User: The target is the UPF0235 protein H7X92_02315 from Hyphomicrobiales: MFTLRKTPYQRAENGVVLFVRLTPKSSRDQVESVGGADDQFWVNARVRAVPENGKANEALCALVAEWIGSPPSTISLQAGGKSRAKQVLIAGDANKFAARLDERIAMLNDKNY
The starting antibody Fv is: VH: DVQLQESGPSLVKPSQTLSLTCSVTGDSITFALWSWIRKFPGNRLEYMGFVSHFGSVLYNPSLKSRISITRDTSKNQYYLDLNSVTTEDTATYYCANGPPRYWGQGTLVTVSA VL: DIVLTQSPATLSVTPGNSVSLSCRASQSVGKDLHWYQQKSHESPRLLIKYASQRVSGIPSRFSGSGSGTDFTLSINSVETEDFGMYFCQQIYGDAKTFGGGTKLEIK

In silico complex, binder last:
Amino acid sequence: MFTLRKTPYQRAENGVVLFVRLTPKSSRDQVESVGGADDQFWVNARVRAVPENGKANEALCALVAEWIGSPPSTISLQAGGKSRAKQVLIAGDANKFAARLDERIAMLNDKNY
Amino acid sequence: DVQLQESGPSLVKPSQTLSLTCSVTGDSITFALWSWIRKFPGNRLEYMGFVSHFGSVLYNPSLKSRISITRDTSKNQYYLDLNSVTTEDTATYYCANGPPRYWGQGTLVTVSA
Amino acid sequence: DIVLTQSPATLSVTPGNSVSLSCRASQSVGKDLHWYQQKSHESPRLLIKYASQRVSGIPSRFSGSGSGTDFTLSINSVETEDFGMYFCQQIYGDAKTFGGGTKLEIK
Repeated sequence: MFTLRKTPYQRAENGVVLFVRLTPKSSRDQVESVGGADDQFWVNARVRAVPENGKANEALCALVAEWIGSPPSTISLQAGGKSRAKQVLIAGDANKFAARLDERIAMLNDKNY
Repeated sequence: DVQLQESGPSLVKPSQTLSLTCSVTGDSITFALWSWIRKFPGNRLEYMGFVSHFGSVLYNPSLKSRISITRDTSKNQYYLDLNSVTTEDTATYYCANGPPRYWGQGTLVTVSA
Repeated sequence: DIVLTQSPATLSVTPGNSVSLSCRASQSVGKDLHWYQQKSHESPRLLIKYASQRVSGIPSRFSGSGSGTDFTLSINSVETEDFGMYFCQQIYGDAKTFGGGTKLEIK
């Protein structure tokens, strides 16, 4: 069954799940943009870390924590261990983190309006 | 280009609700925030809150019991309601869109008996 | 309750000279700090986002630096159109607090 969402995240019982497409072994650690269409959206992120032994996944969680301003202990990989398509749990108040994500995503879309 | 225009009363009596409208024209901005900010006499700025494109809200904790920010996408408008005003709510009120990048011209609201 | 302290309150400068404006936060805000310009009878104008990222259309003489608690806005070779108020804003906490501002005026 196809899951529809208008945002690159969805609310969960214990926080929000952020959907990420990760490029490892890159020249920088960065959340770059929103990708997707037709109710399948994600953030595009890149990390310097290599994709082996969980290093890229650890770097992704650290990047997300820094990007949204949340303690690293609230961030964990929920799915996509060996996949570029990652699901990252941000544990806590779902409404607070949804608002925080909308805020951070708005800054990614700061091209000439 | 995006243009914003505040509208509403310039004079409100204490204990009433201050209600303002922001009308937005120009190109649509996806994933944007729809914010209200005010400037008090003496050049002090206060961020009041936002409603996002996806309906999430964030309110300044100092206002959270009195503030509501809503939007009507069919009219391309969003609204500020501030309940139970006092003379200390006298300020120039701005609507702003994006991260924010685009600001309205501001409207002075005076709270006086 | 994050407090931003801007200094100096007023900065007088001769056009052509360079200046630095300070913003200090009462606790770390990482890089979650924006800089705005507001001229008389105008709306605020976003200059710098996330401490150091110049917004499209802002002249290159404006630059920002810092992280944590100490932030600086630099204006190289001040021009007459640069006079006005400058505000920092933290976006780490929900209050999104502004500093009290620095007035940049002609010497």
Where do they meet?

Model: Mainly along a target helix bearing Ala99, Arg100, Asp102, Glu103, Arg104, Met107 and Asp110. The heavy chain (HC) covers the area around Ala99 and Asp102, while the light chain (LC) faces the arginines, Met107 and Asp110. All structures and binding effects here are computed, not measured. Numbering runs sequentially along each chain.

User: What does HC F50R, in CDR-H2, do?

Model: It is predicted to diminish binding sharply. HC Phe50 rests against target Ala99 and Glu103, and with arginine the model finds no reliable pose. A positive charge might seem to suit the glutamate, but this spot probably needs the ring's nonpolar surface.

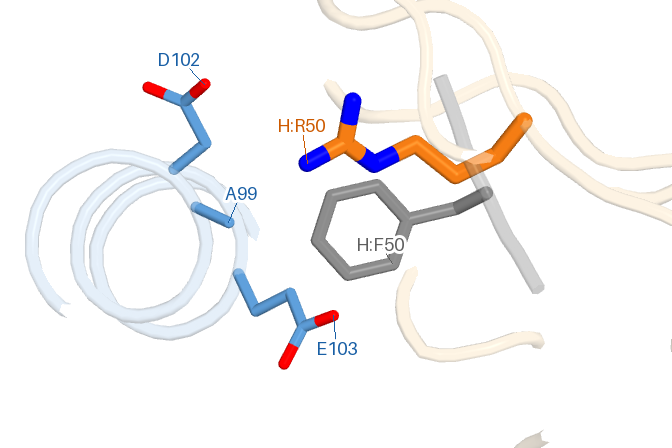
HC F50R near target Ala99, Asp102 and Glu103, with the old side chain gray, the new one orange and target residues blue. The close-ups each come from a single predicted structure, whose polar contacts are dashed; some don't hold up in repeat predictions, and the text doesn't count them.

User: What about HC F54I/S56R, in the same loop?

Model: This variant scores far below the start. HC Phe54 lies against target Thr7 and Asp102, while HC Ser56 touches Ala99 and hydrogen-bonds to Asp102. The variant cannot be placed with confidence. Losing the ring or crowding in an arginine could each be responsible.

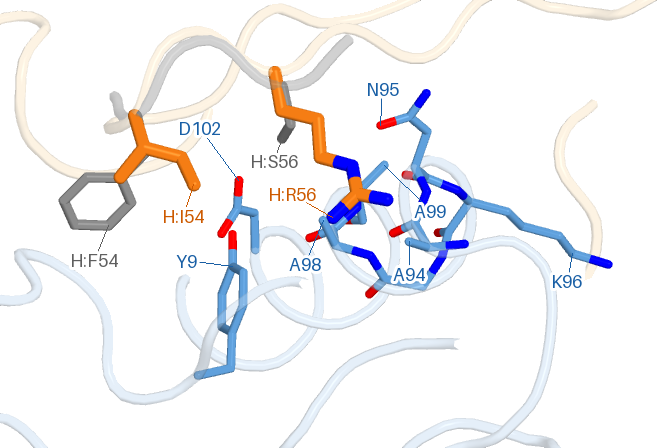
HC F54I/S56R laid onto the earlier pose, with target residues including Tyr9, Ala99 and Asp102.

User: And HC V57T, next door?

Model: It is predicted to be neutral. Valine and the similarly shaped threonine both only graze target Ala99, so the added hydroxyl probably has little to act on. The start remains the best design so far.

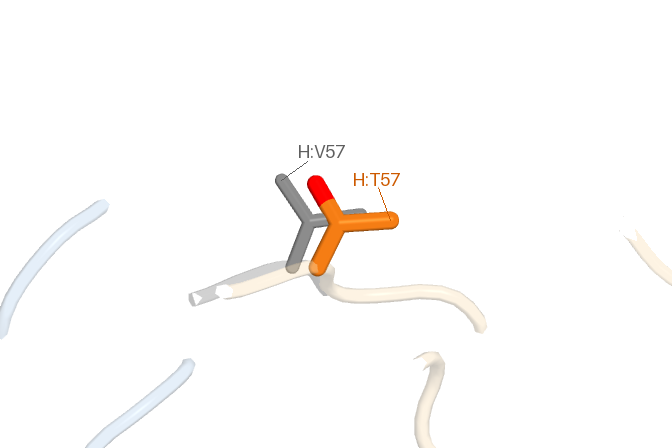
HC V57T, with no target residue close enough to be drawn.

User: How does HC Y102F, in CDR-H3, fare?

Model: It ranks about level with the start and is not kept. HC Tyr102 only brushes target Asn112, and phenylalanine makes no lasting contact. The pose shifts, trading some contacts for others, but the hydroxyl appears dispensable.

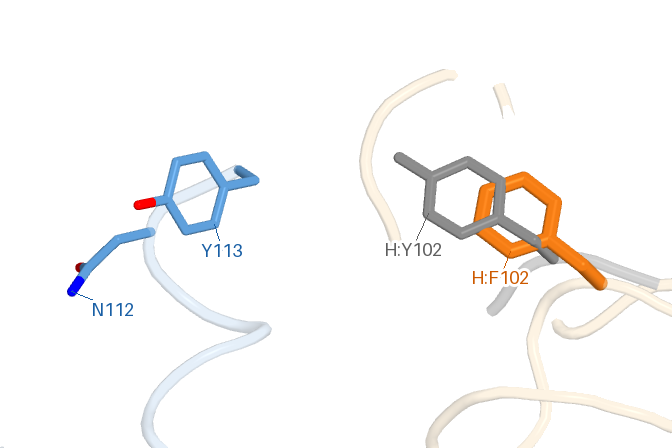
HC Y102F beside target Asn112 and Tyr113.

User: What happens with HC S52E/LC K49L?

Model: Predicted affinity is much lower, and no dependable pose emerges. HC Ser52 hydrogen-bonds to target Asp102, which would likely repel a glutamate. LC Lys49, a framework residue, forms a salt bridge with target Asp110 and a hydrogen bond to the Met107 backbone, and leucine can do neither. Either loss could matter.

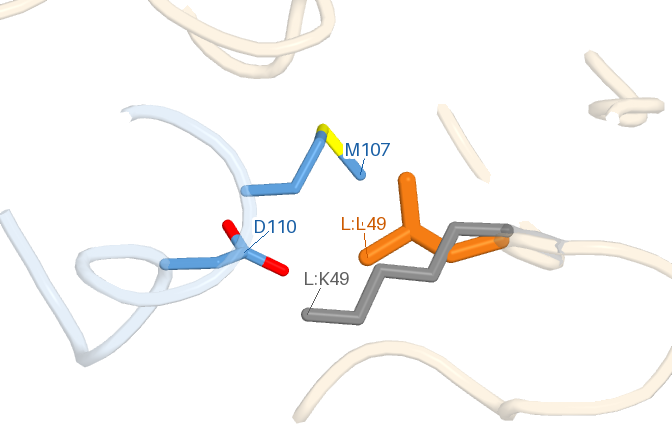
LC K49L laid onto the earlier pose, near target Met107 and Asp110.

User: What does HC S56N do?

Model: It is predicted to boost binding. Like the serine, HC Asn56 touches target Ala99 and hydrogen-bonds to Asp102, but it also rests on Ala98 and hydrogen-bonds to Tyr9 and Arg11 on a target strand. Its longer amide both donates and accepts hydrogen bonds, which plausibly suits these mixed partners.

The pose shifts too: HC Leu58 meets target Ala99 and LC Tyr50 bonds to Asp110, while HC Phe31 loses much of its packing. This becomes the best design so far.

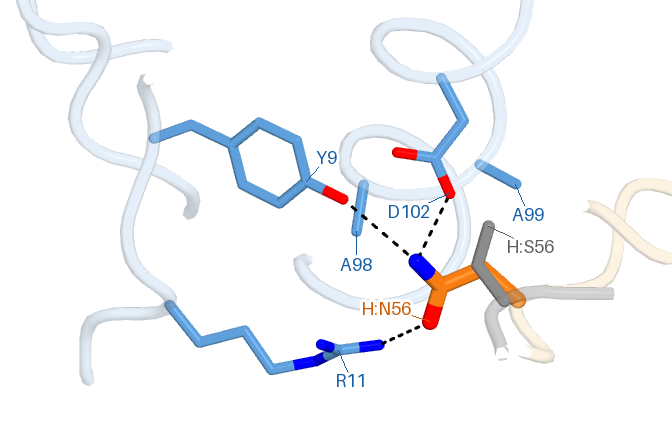
HC S56N among target Tyr9, Arg11, Ala98, Ala99 and Asp102.

User: On that background, what about HC V57T/LC R54L?

Model: The pair is predicted to be neutral and is not carried forward. HC Thr57 again just skims target Ala99, and neither arginine nor leucine at LC position 54, in CDR-L2, holds a contact with the target. Both positions seem peripheral.

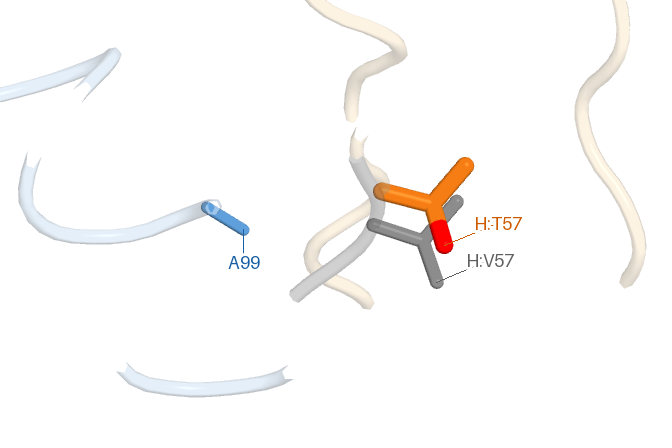
HC V57T near target Ala99.

User: And LC Q53D/Y92R, in CDR-L2 and CDR-L3?

Model: It scores about the same as the best design so far. LC Gln53 hydrogen-bonds to target Asn112, a contact aspartate gives up. LC Arg92 replaces tyrosine's hydrogen bond to target Glu66 with a salt bridge and still lies against Gly69, while its backbone bond moves from Arg104 to Arg100. The changes may offset each other, or each may matter little.

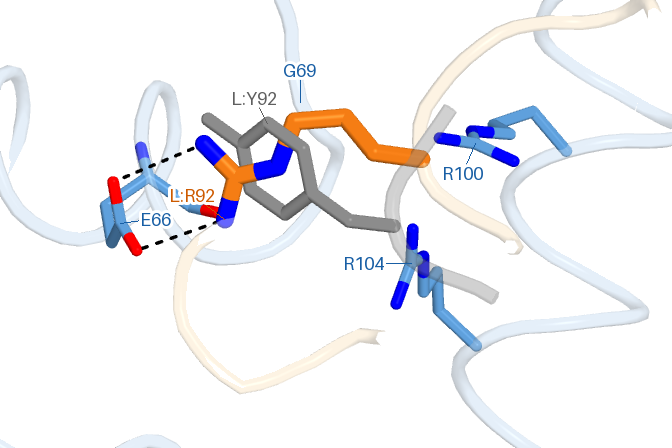
LC Y92R with target Glu66, Gly69, Arg100 and Arg104.

User: How does LC K96V, in CDR-L3, turn out?

Model: It is predicted to be strongly deleterious. LC Lys96 forms a salt bridge with target Glu103, which the short, uncharged valine hardly reaches. The pose shifts, and LC Lys49 and Tyr50 lose their polar bonds to target Asp110. Although the lysine sits near the like-charged target Arg104, its salt bridge apparently outweighs any repulsion.

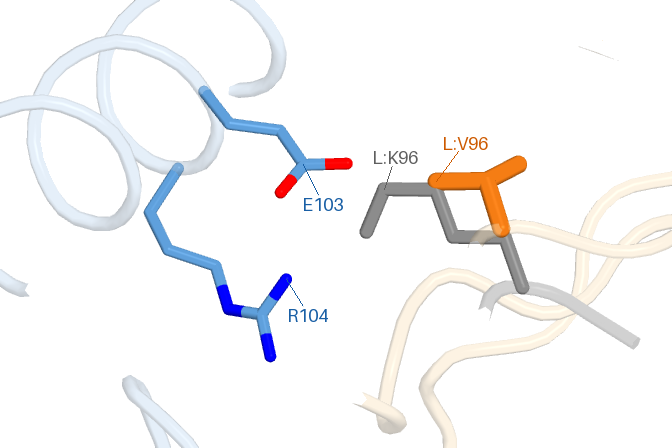
LC K96V near target Glu103 and Arg104.

User: What about LC Y50V/Y92F?

Model: Predicted affinity is essentially unchanged. LC Tyr50, in CDR-L2, covers target Met107 and hydrogen-bonds to Asp110, whereas valine only grazes Met107. LC Phe92 stays against target Gly69 but cannot hydrogen-bond to Glu66. In a shifted pose, LC Asp32 pairs with target Arg104 and LC His34 bonds to Tyr113, which may compensate.

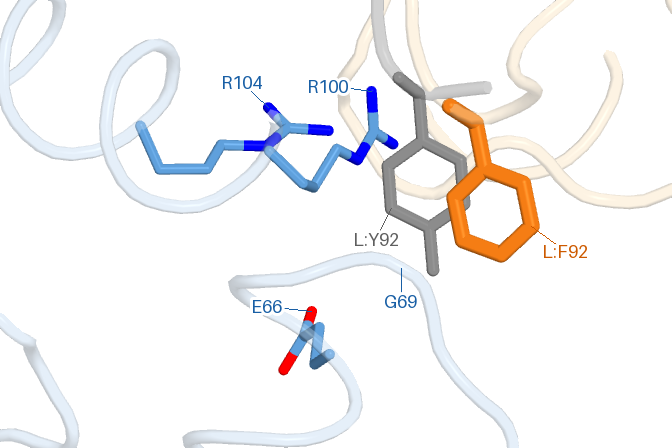
LC Y92F with target Glu66, Gly69, Arg100 and Arg104.

User: And LC Y50S alone?

Model: It ranks neither better nor worse. Serine loses the tyrosine's contact with target Asp110 and scarcely meets Met107, while LC Asp32 again picks up target Arg104. Despite its contacts, the ring looks replaceable. HC S56N remains the only substitution kept.

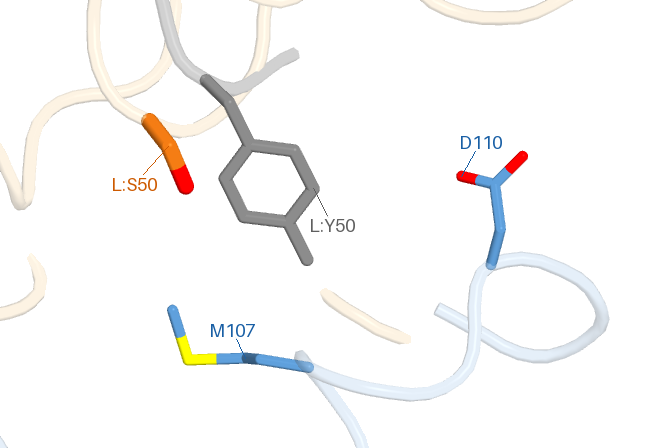
LC Y50S near target Met107 and Asp110.

User: What does HC S52G/N56E do?

Model: It ranks far worse, with no trustworthy pose. Both original residues hydrogen-bond to target Asp102. Glycine has no side chain to do so, and glutamate swaps a donor for a negative charge beside that aspartate. Stripping Asp102 of these partners is a likely cause, though neither substitution is isolated.

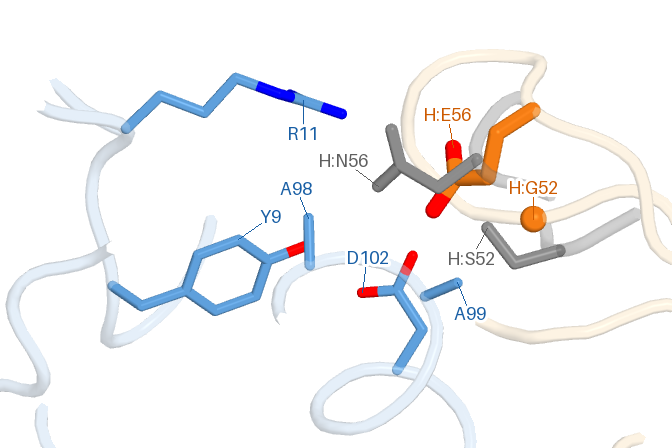
HC S52G/N56E with target Tyr9, Arg11, Ala98, Ala99 and Asp102.

User: How about LC D32S, in CDR-L1?

Model: It is predicted to diminish binding. LC Asp32 only brushes target Met107 in the best design so far, and serine has no steady contact, so direct contacts explain little. The effect may be indirect: the pose shifts, LC Tyr50 leaves target Asp110, and HC Asn56 lifts off Ala98.

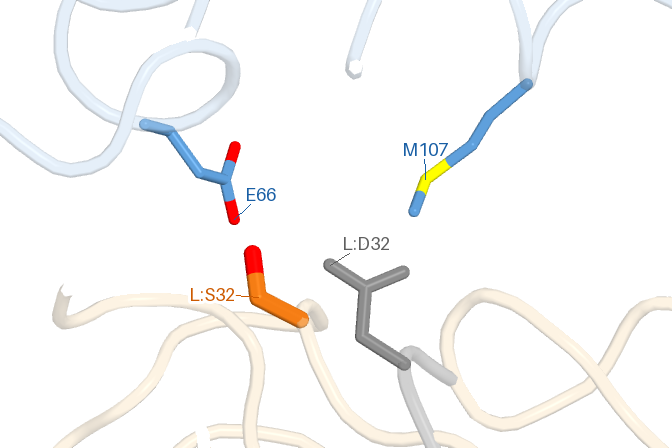
LC D32S near target Glu66 and Met107.

User: And HC S52R/LC Y92N?

Model: It scores far below the best design so far and yields no credible pose. HC Ser52's hydrogen bond to target Asp102 and LC Tyr92's to Glu66 are both at stake. Since LC position 92 accepts other residues, suspicion falls on HC Arg52, which may be too bulky even though its charge complements the aspartate.

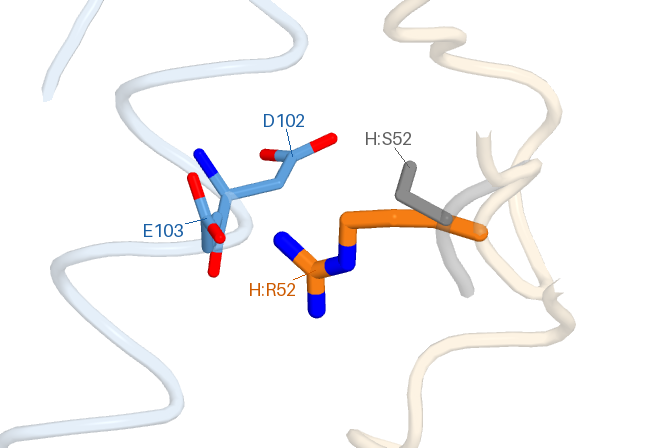
HC S52R laid onto the earlier pose, near target Asp102 and Glu103.

User: What about LC R54K/Y92L?

Model: It is predicted to be neutral. LC Lys54 stays clear of the target, as the arginine does. LC Leu92 gives up the contacts with target Glu66 and Gly69 but keeps the backbone hydrogen bond to Arg104, suggesting that the side chain contributes little.

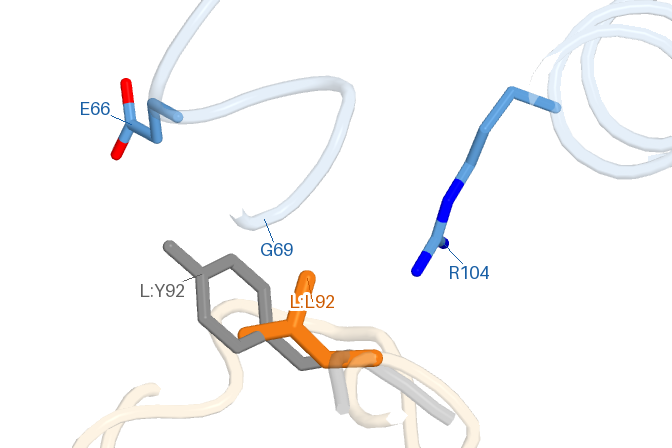
LC Y92L with target Glu66, Gly69 and Arg104.

User: How does HC F54Y/LC I91P fare?

Model: It is predicted to be beneficial and becomes the best design so far. HC Tyr54 lies against target Thr7, just as phenylalanine does. LC Pro91, in CDR-L3, keeps isoleucine's packing against target Met107 but loses a backbone hydrogen bond to Arg104. These contacts do not explain the gain. Proline might stiffen the loop, but neither substitution can be credited alone.

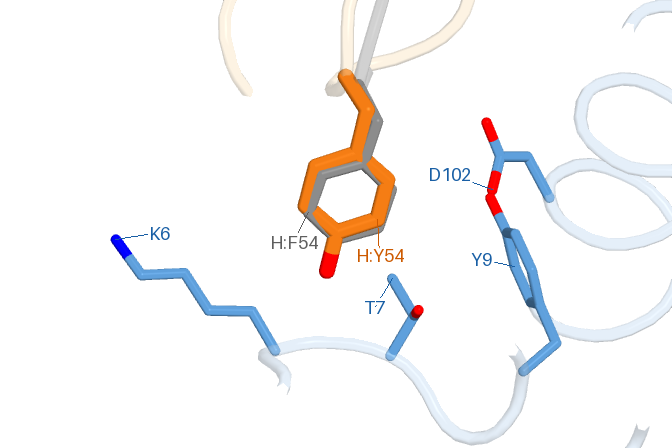
HC F54Y with target Lys6, Thr7, Tyr9 and Asp102.

User: From there, what does HC S52M/Y54F do?

Model: Predicted affinity is far lower, and the pose is unresolved. HC Phe54 merely restores a ring that sits against target Thr7 in earlier designs. The likelier cause is HC Met52, which is larger than serine and lacks its hydroxyl for bonding to target Asp102.

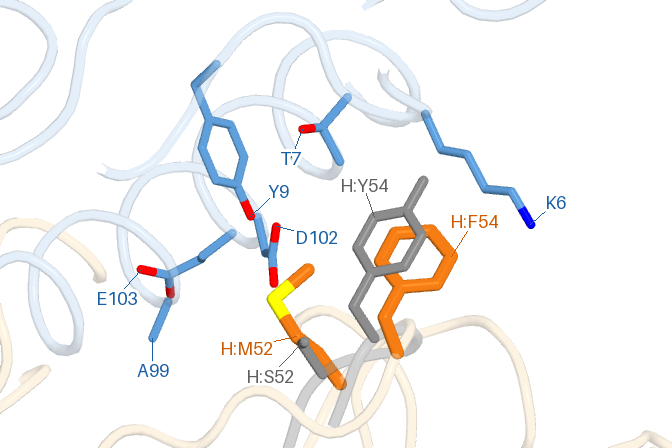
HC S52M/Y54F laid onto the earlier pose, with target residues including Thr7, Asp102 and Glu103.

User: And HC F50V/LC Y92S?

Model: It ranks worse than the best design so far. HC Val50 loses the ring's contact with target Ala99 and hardly touches Glu103, and HC Leu58 comes away from target Lys96. LC Ser92 keeps the backbone bond to target Arg104 but loses tyrosine's bond to the Glu66 backbone. Given the tolerance at LC position 92, shrinking HC Phe50 is the more probable cause.

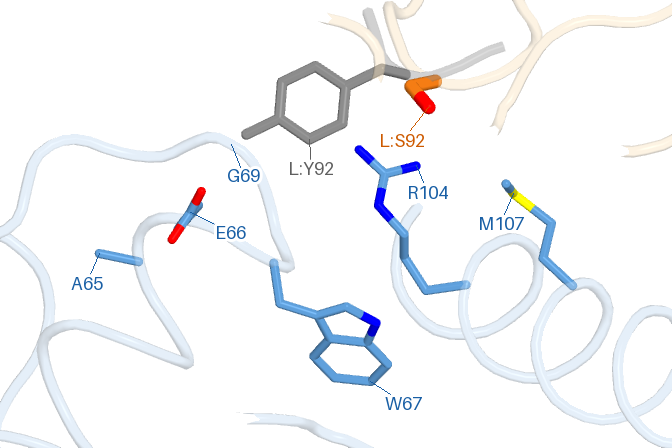
LC Y92S with target residues including Glu66, Gly69 and Arg104.

User: Which design is best overall?

Model: The one carrying HC F54Y/S56N and LC I91P, which scores far above the start and has a confidently predicted interface: VH: DVQLQESGPSLVKPSQTLSLTCSVTGDSITFALWSWIRKFPGNRLEYMGFVSHYGNVLYNPSLKSRISITRDTSKNQYYLDLNSVTTEDTATYYCANGPPRYWGQGTLVTVSA VL: DIVLTQSPATLSVTPGNSVSLSCRASQSVGKDLHWYQQKSHESPRLLIKYASQRVSGIPSRFSGSGSGTDFTLSINSVETEDFGMYFCQQPYGDAKTFGGGTKLEIK

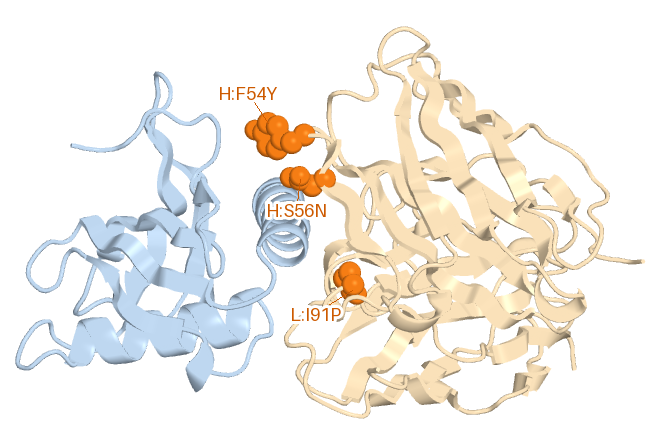
The final complex, with the target pale blue, the binder pale orange and side chains that differ from the start as orange spheres.

User: What does this target want from a binder?

Model: The predictions favor compact hydrogen-bonding partners for target Asp102. HC Asn56 serves there while also reaching target Tyr9 and Arg11. HC Ser52 looks worth keeping, since every variant replacing it ranks far worse, though always alongside another substitution. They also favor an aromatic HC Phe50 over target Ala99 and Glu103, a positive LC Lys96 paired with Glu103, and an acidic LC Asp32, which pairs with target Lys111 in the final model.

HC Tyr54 against target Thr7 and LC Pro91 against Met107 are supported as a pair. LC Lys49 complements target Asp110, though its contribution is never isolated. HC positions 57 and 102 and LC positions 50, 54 and 92 appear more forgiving.

The predictions argue against long or charged side chains at HC position 52, charges at HC positions 50 and 56, a small residue at HC position 50, and removing the charge at LC position 32 or 96.